# A minibinder for a Fusobacterium acyl-CoA thioester hydrolase

The target is a YbgC/YbaW family acyl-CoA thioester hydrolase from Fusobacterium, or possibly one domain of it. Its binding site consists of a strand, a neighbouring helix and nearby loops.

Target sequence: MFTFNYTIKQEDLNYGNHVGNERALLFFQWAREEFLRANNLSETDIGDGSGFIQTEATVQYKKQLFLNQEIKINITKIEIKGLRIIFEHEIFCGEDLAITGTATVLAYNYEEQKVKKVPSNFKELVENYNS

Starting sequence of the 67-residue minibinder: GNTDDERIKIYLAPDGKVRVRVIYTLFDEQGRQLRRNTYVGEVHPGDDTNLVMAESLRKLQEKYGAQ

Predicted structure:
Amino acid sequence: MFTFNYTIKQEDLNYGNHVGNERALLFFQWAREEFLRANNLSETDIGDGSGFIQTEATVQYKKQLFLNQEIKINITKIEIKGLRIIFEHEIFCGEDLAITGTATVLAYNYEEQKVKKVPSNFKELVENYNS
Amino acid sequence: GNTDDERIKIYLAPDGKVRVRVIYTLFDEQGRQLRRNTYVGEVHPGDDTNLVMAESLRKLQEKYGAQ
């Protein structure tokens, strides 16, 4: 299971001195970016001239997060359903499950401005990740 | 305690425009829906969809005073 570690910074907080809801989406994105980098890919290059374009997200907030807390952002599962690539995420602070969610992306050629089939190298990466 | 859920989707609307929709739902301890708020925004060519989603969630929170 891929895990991205992050320490909550001042810019992550809202006026209530806890992490703003929108930051969860960024934390999920950073975990995906690090996962891609670890596999010699990027958000703009997942194979066959395609990058990711995000089209959907869900977030469930269970516990608030605060300044200087150390969090782990997990990628618990990656699914391919036709053209859709779905990342499942969890965010832990210590043993506490604070946030869960999903991100749905498509393979997208930014030059052509077209959705593409999921590249075969990426399908293979997903199969190995889930095994 | 109460729980909250956000669902964000980018879609092609019937008028041909690309839009983002954010649905916020607050549930009570029994899982009953207490409140549901919706924000809809427009997505323009060249926008970073990750940022559009995050900003749209922030805008929903500002509009309805949630969080």
């Amino acid at each position: 299971m891929f895990t991205f570690n992050y320490t909550i910074k001042q810019e992550d907080l809202n006026y209530g001195n806890h992490v703003g809801n929108e930051r969860a989406l960024l934390f999920f994105q950073w975990a995906r970016e690090e996962f891609l980098r670890a596999n010699n890919l990027s958000e703009t290059d997942i194979g066959d001239g395609s990058g990711f374009i995000q089209t959907e997200a869900t977030v469930q907030y269970k516990k608030q997060l605060f300044l200087n807390q150390e969090i782990k952002i997990n990628i618990t599962k990656i699914e391919i359903k036709g053209l859709r690539i779905i990342f499942e995420h969890e965010i832990f602070c210590g043993e506490d499950l604070a946030i869960t969610g999903t991100a749905t992306v498509l393979a997208y050629n930014y030059e052509e401005q077209k959705v593409k089939k999921v590249p075969s190298n990426f399908k293979e990466l997903v199969e190995n990740y889930n095994s | 305690g109460n729980t909250d859920d956000e669902r964000i989707k980018i879609y092609l609307a019937p008028d041909g425009k690309v839009r983002v929709r954010v649905i916020y739902t607050l549930f009570d301890e029994q899982g009953r829906q207490l409140r549901r708020n919706t924000y809809v925004g427009e997505v323009h060519p060249g926008d970073d969809t990750n940022l559009v989603m995050a900003e749209s969630l922030r805008k929903l929170q500002e509009k309805y005073g949630a969080q």

All structures here are computer models, and the effects on binding are predicted from them rather than measured. Each trial makes a substitution in the best design so far and is compared with that design.

## The paired strands and the helix face

What does R7->G do in the binder's first strand? The arginine only grazes target A57 and T58. Without it the modelled interaction gets weaker, so R7 stays. Glycine keeps a faint contact with A57, and binder D5 loses its hydrogen bond to target Q60. Since the arginine touches so little, the likely cost is glycine's flexibility, which may loosen a strand that pairs with the target's backbone.

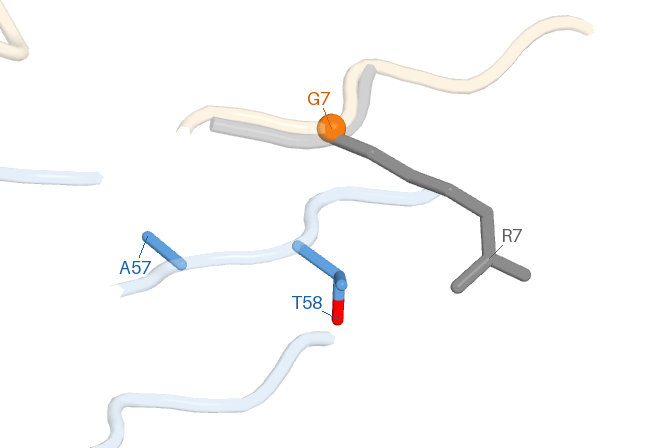
Binder R7->G beside target A57 and T58, with the old side chain in gray, the new residue in orange and the target's residues in blue. In every panel, a dashed line is a polar contact in that particular model; the text counts only contacts that most of the models share.

How does M53->F fare in the binder's helix? The methionine lies against target Q54, T55 and E56. The modelled interface deteriorates, and M53 is retained. Phenylalanine touches the same residues and reaches target A57, but binder T49 loses its packing against target I53 and its hydrogen bond to the Q54 backbone. Binder D5 also trades its hydrogen bond with target Q60 for packing. The rigid ring may fit only by displacing its neighbours.

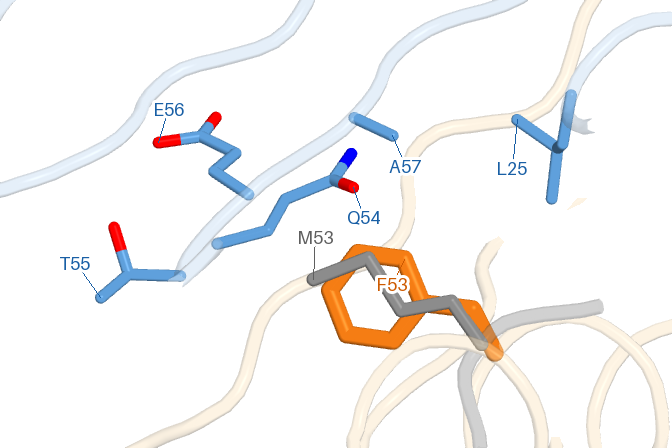
Binder M53->F among target L25, Q54, T55, E56 and A57.

What follows from L57->Y, one helical turn along? The leucine rests on target N21 and E22. The modelled interaction gets far weaker, and the substitution is dropped. No reliable bound arrangement emerges, so there are no new contacts to read. Tyrosine may simply be too large for the space against the target's helix.

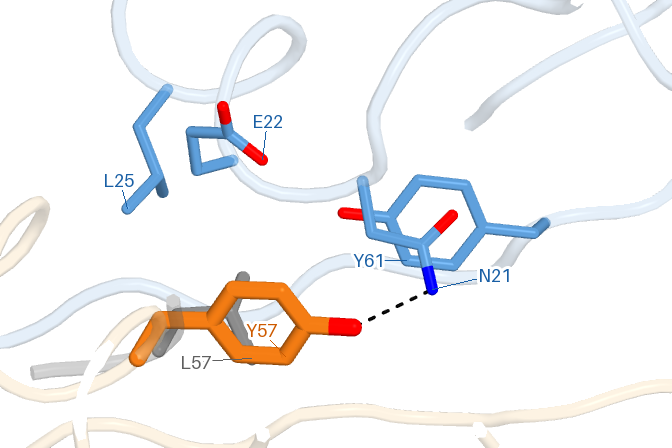
Binder L57->Y with target N21, E22, L25 and Y61.

What if M53->R puts a charge where methionine meets target Q54, T55 and E56? The modelled interface deteriorates sharply, and methionine stays. The variant cannot be placed on the target with any certainty. A plausible reason is that arginine's charged tip would have to shed water in a sheltered spot that suits a nonpolar chain.

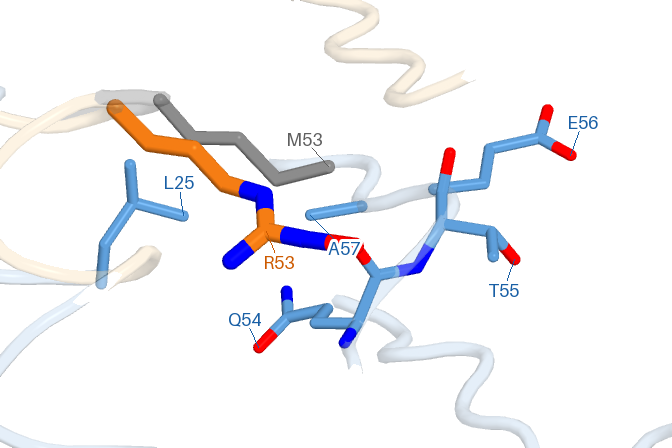
Binder M53->R among target L25, Q54, T55, E56 and A57.

How does a small side chain, M53->S, compare with methionine against that same stretch of target strand? The result is a much weaker modelled interaction, leaving the starting design in place. The binder's position is again uncertain, but serine is probably too short and polar to fill the space. Together, the variants suggest that this position needs methionine's combination of length, flexibility and nonpolar surface.

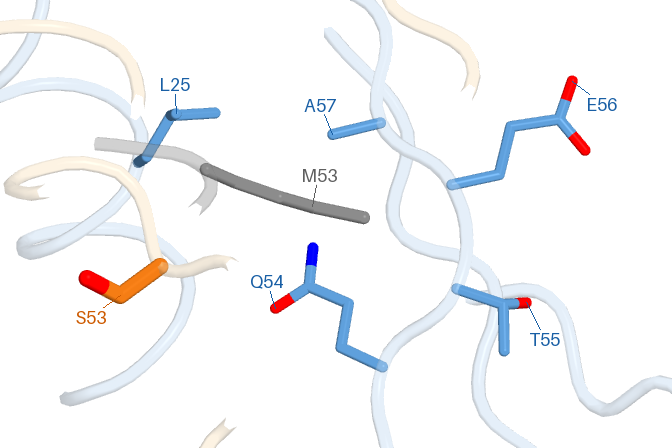
Binder M53->S, laid onto the earlier design's pose, with target L25, Q54, T55, E56 and A57.

Does K9->R matter, where the binder's lysine leans on target E56? The modelled interaction stays about the same, and K9 is kept. Arginine also lies against E56, while binder R7 settles onto target T58. Either long, positive side chain appears to suit this acidic neighbour.

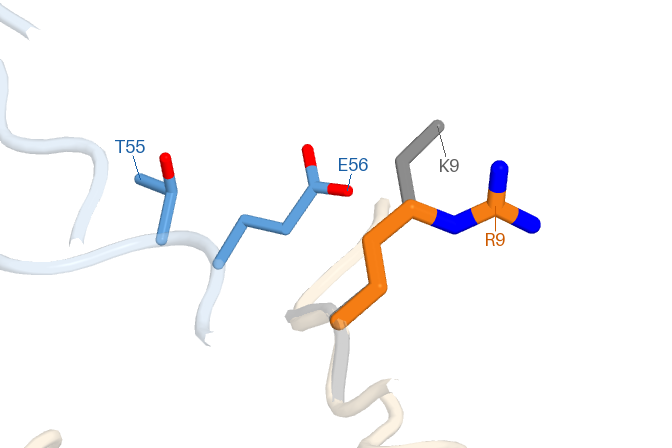
Binder K9->R beside target T55 and E56.

## The start of the binder's strand

What is the effect of D4->A? The aspartate sits against target Y61, and their backbones share a hydrogen bond. The modelled interface improves, making this the best design so far. Alanine preserves both the packing and the bond, so the contacts do not explain the gain. Removing a charge beside an aromatic ring may help, as may replacing aspartate, a poor strand former.

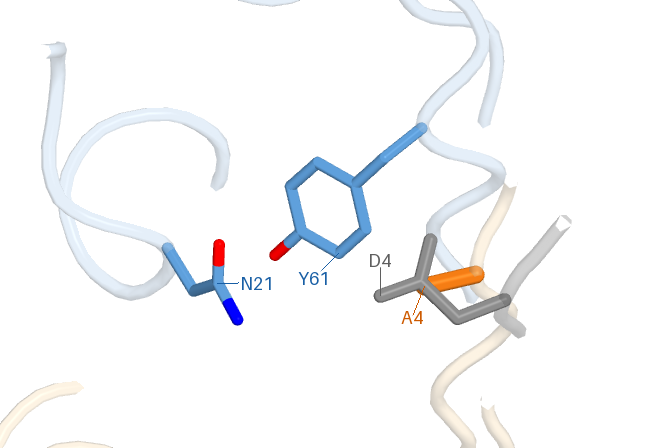
Binder D4->A with target N21 and Y61.

And if A4->S adds a hydroxyl to that alanine, which touches target Y61 and bonds to its backbone? The modelled interaction gets stronger, and S4 is carried forward. Serine keeps the backbone bond but gives up the packing. Binder E6 shifts a hydrogen bond from target Y61 to N21, and binder A54 comes to rest on target L25. Packing at position 4 thus seems dispensable, and the gain may come from these adjustments elsewhere.

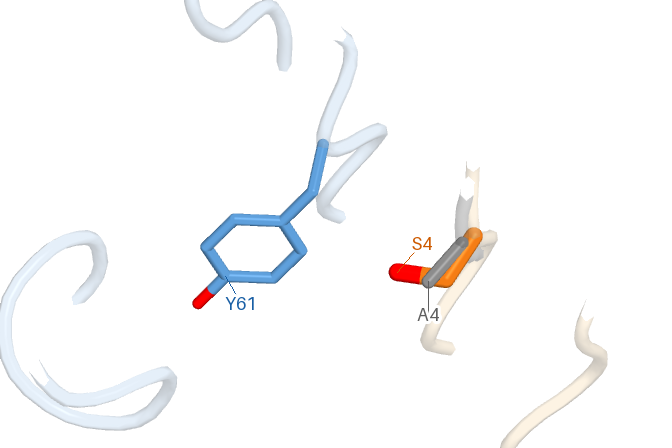
Binder A4->S next to target Y61.

## The binder's helix and tail

What happens when N50->D turns an amide into an acid? The binder's asparagine nestles against target Q29 and Q54. The modelled interaction gets weaker, so N50 remains. Aspartate keeps that packing and forms a salt bridge with target R32, but it also lies close to target E43. Repulsion from E43, or the cost of partly burying a charge, probably outweighs the new bridge.

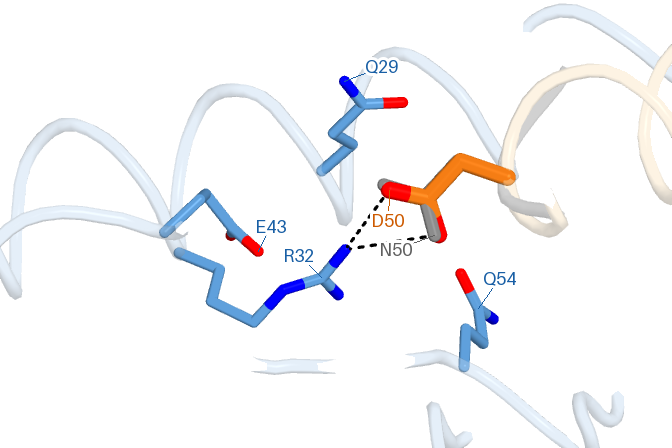
Binder N50->D among target Q29, R32, E43 and Q54.

What comes of A66->I in the binder's tail, where alanine makes no consistent contact with the target? The modelled interface improves, and I66 joins S4 in the best design so far. Isoleucine only brushes target N21, too little to account clearly for the result. Its larger, branched side chain might steady the tail at the rim of the site.

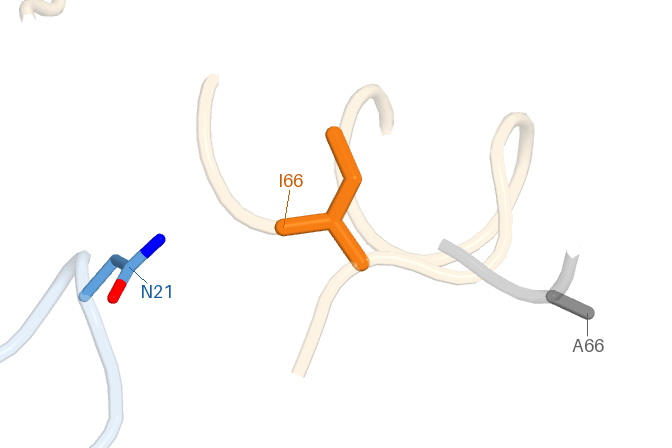
Binder A66->I near target N21, with the old binder laid onto the new pose.

How does the neighbouring position respond to Q67->S? The glutamine lightly touches target N14, G16 and H18. There is no real change in the modelled interaction, and Q67 stays. Serine still skims N14 and H18 but no longer reaches G16. Such glancing contacts at a chain end probably contribute little.

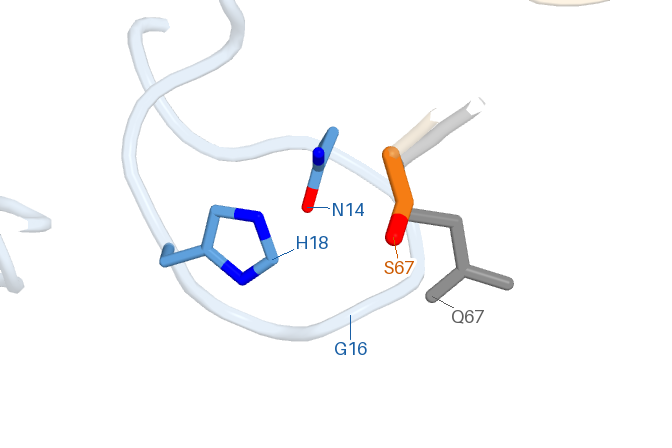
Binder Q67->S near target N14, G16 and H18.

Back in the binder's helix, what does R58->K change? The arginine lies against target E22. The modelled interface holds steady, and the substitution is not adopted. Lysine takes up the same contact with the same charge, which likely makes the two interchangeable here.

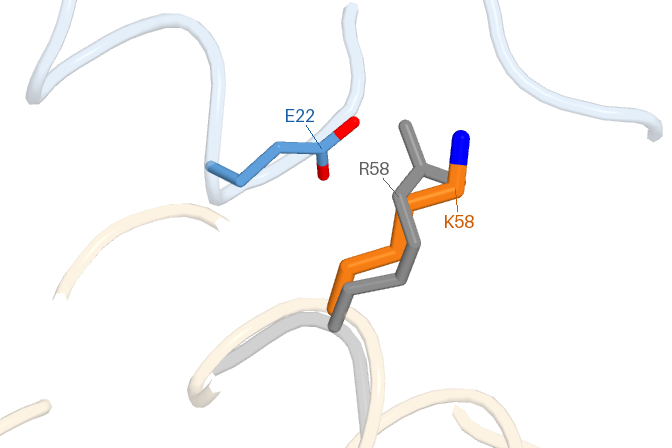
Binder R58->K beside target E22.

What about Q61->P, replacing a binder glutamine that hydrogen bonds to target E22? The modelled interaction is about as strong as before, and Q61 is retained. Proline has no lasting contact with the target, but packing appears elsewhere: binder T3 on target K62, binder E6 on target V59 and binder I10 on target T55. These gains may offset the lost bond, or the bond may matter little. Proline usually disrupts helices, though perhaps less so this close to the helix's end.

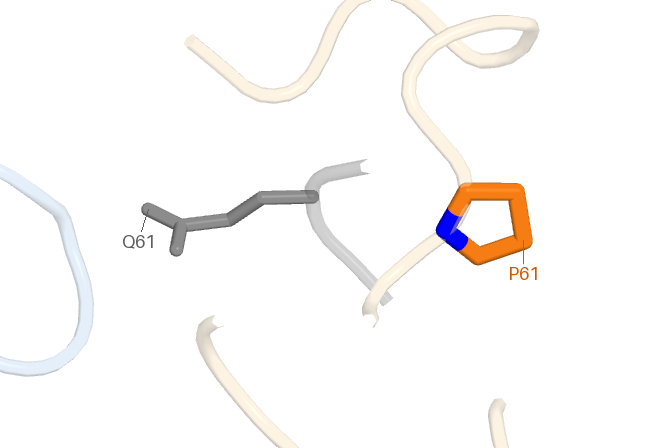
Binder Q61->P, with the old binder laid onto the new pose and no target residue close enough to be drawn.

## Along the target's strand

Does lengthening an acid with D5->E make a difference? The binder's aspartate hydrogen bonds to target Q60. The modelled interface is essentially unchanged, so D5 stays. Glutamate keeps the bond and also lies along Q60, while binder L57 picks up contact with target L25. The added packing may be cancelled by the cost of ordering a longer side chain.

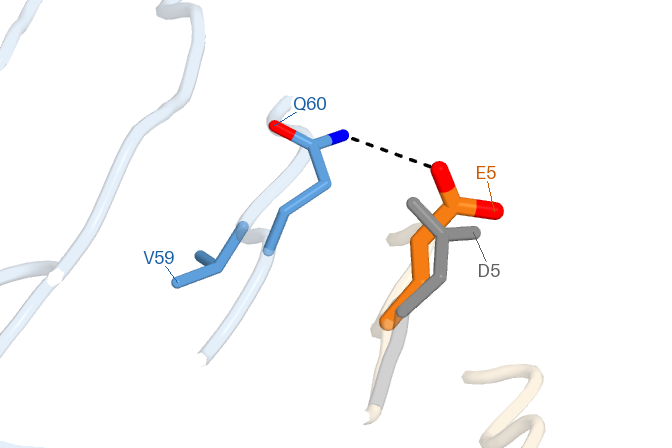
Binder D5->E with target V59 and Q60.

Where does E6->V lead? The binder's glutamate hydrogen bonds to target N21 and Y61, rests against Y61 and pairs with the backbone of target V59. The modelled interaction gets far stronger, and V6 is carried forward with S4 and I66.

Valine loses the side-chain hydrogen bonds but keeps the backbone pairing and the packing against Y61. Binder I10 gains packing with target T55, while binder I8 loses its packing with target A57. Valine favors strands and offers the aromatic ring a nonpolar surface, so the likely lesson is that glutamate's hydrogen bonds do not repay the cost of tucking its charge into the interface.

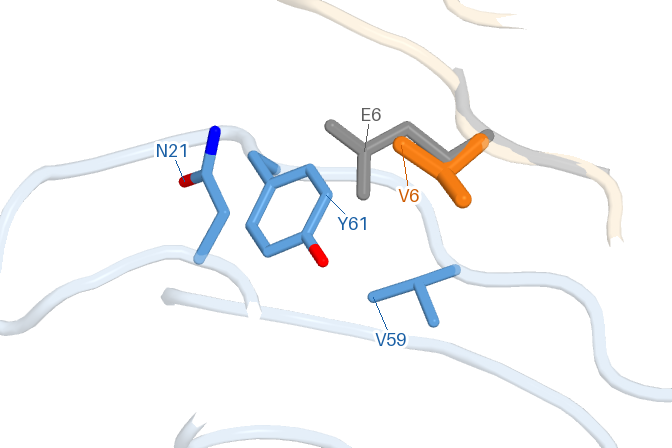
Binder E6->V among target N21, V59 and Y61.

What does T49->Q do at the other end of the target's strand? The binder's threonine touches target I53 and hydrogen bonds to the backbone of Q54. The modelled interface neither improves nor deteriorates appreciably, and T49 is kept. Glutamine holds on to I53 without the hydrogen bond, and binder I10 loses its packing with target T55. This suggests that the bond is dispensable, at least while the I53 contact survives.

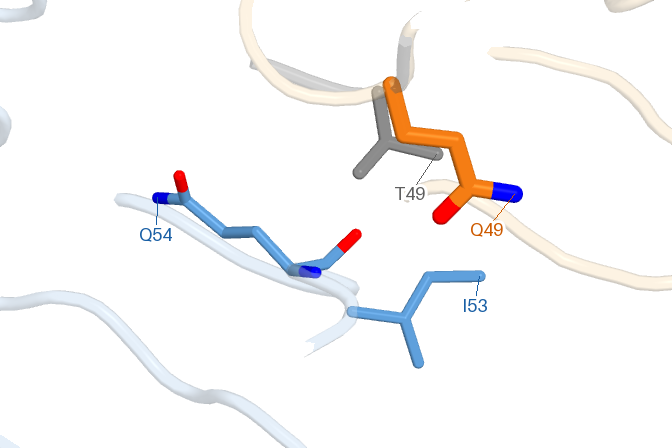
Binder T49->Q beside target I53 and Q54.

What does reversing a charge with R7->D bring? The binder's arginine makes only marginal contact with target A57 and T58. The modelled interaction stays about level, and R7 remains. Aspartate grazes the same residues, and binder D5 loses its hydrogen bond to target Q60. That bond also disappears with R7->G, so glycine's penalty more likely comes from a loosened backbone than from losing the bond or the positive charge.

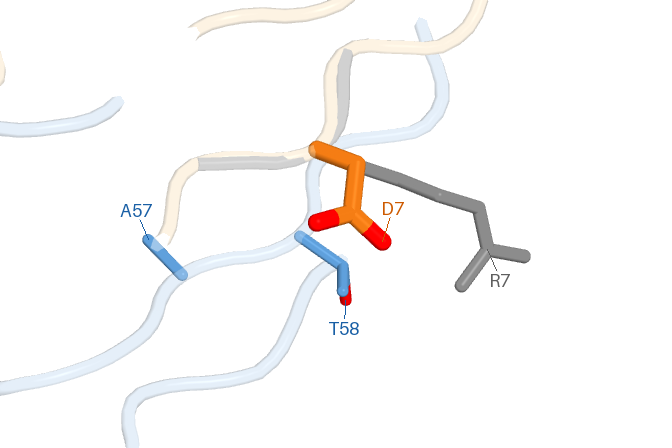
Binder R7->D beside target A57 and T58.

## The whole interface

The best design overall is the starting sequence with D4->S + E6->V + A66->I. Its modelled interaction is far stronger than that of the start, and its interface is predicted with confidence.

Its sequence: GNTSDVRIKIYLAPDGKVRVRVIYTLFDEQGRQLRRNTYVGEVHPGDDTNLVMAESLRKLQEKYGIQ

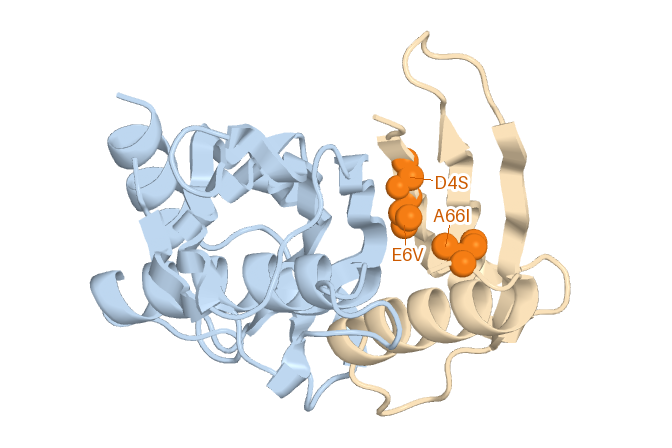
The whole final complex, with the target in pale blue, the binder in pale orange and the side chains that differ from the start as orange spheres.

What does this target want from a binder? The predictions favor a strand that pairs backbone to backbone with the target's own, joining binder S4, V6, I8 and I10 to target Y61, V59, A57 and T55, respectively. Near target Y61 they prefer uncharged side chains to acids: a small one at binder position 4, with serine the best of those tried, and above all a nonpolar, branched valine at position 6. Binder I8 and I10, which are not varied here, add nonpolar packing against target L25 and T55.

On the binder's helix, the predictions favor flexible, nonpolar M53 against target Q54, T55 and E56, leucine at position 57 against target N21 and E22, and neutral N50 against target Q29. In the tail they prefer isoleucine to alanine at position 66, for reasons that remain unclear. Binder positions 5, 9, 49, 58, 61 and 67 tolerate the alternatives tried, and position 7 accepts either charge.

The choices predicted to weaken binding, and so to avoid, are glycine at binder position 7, an acid at 50, phenylalanine at 53 and, most severely, arginine or serine at 53 and tyrosine at 57.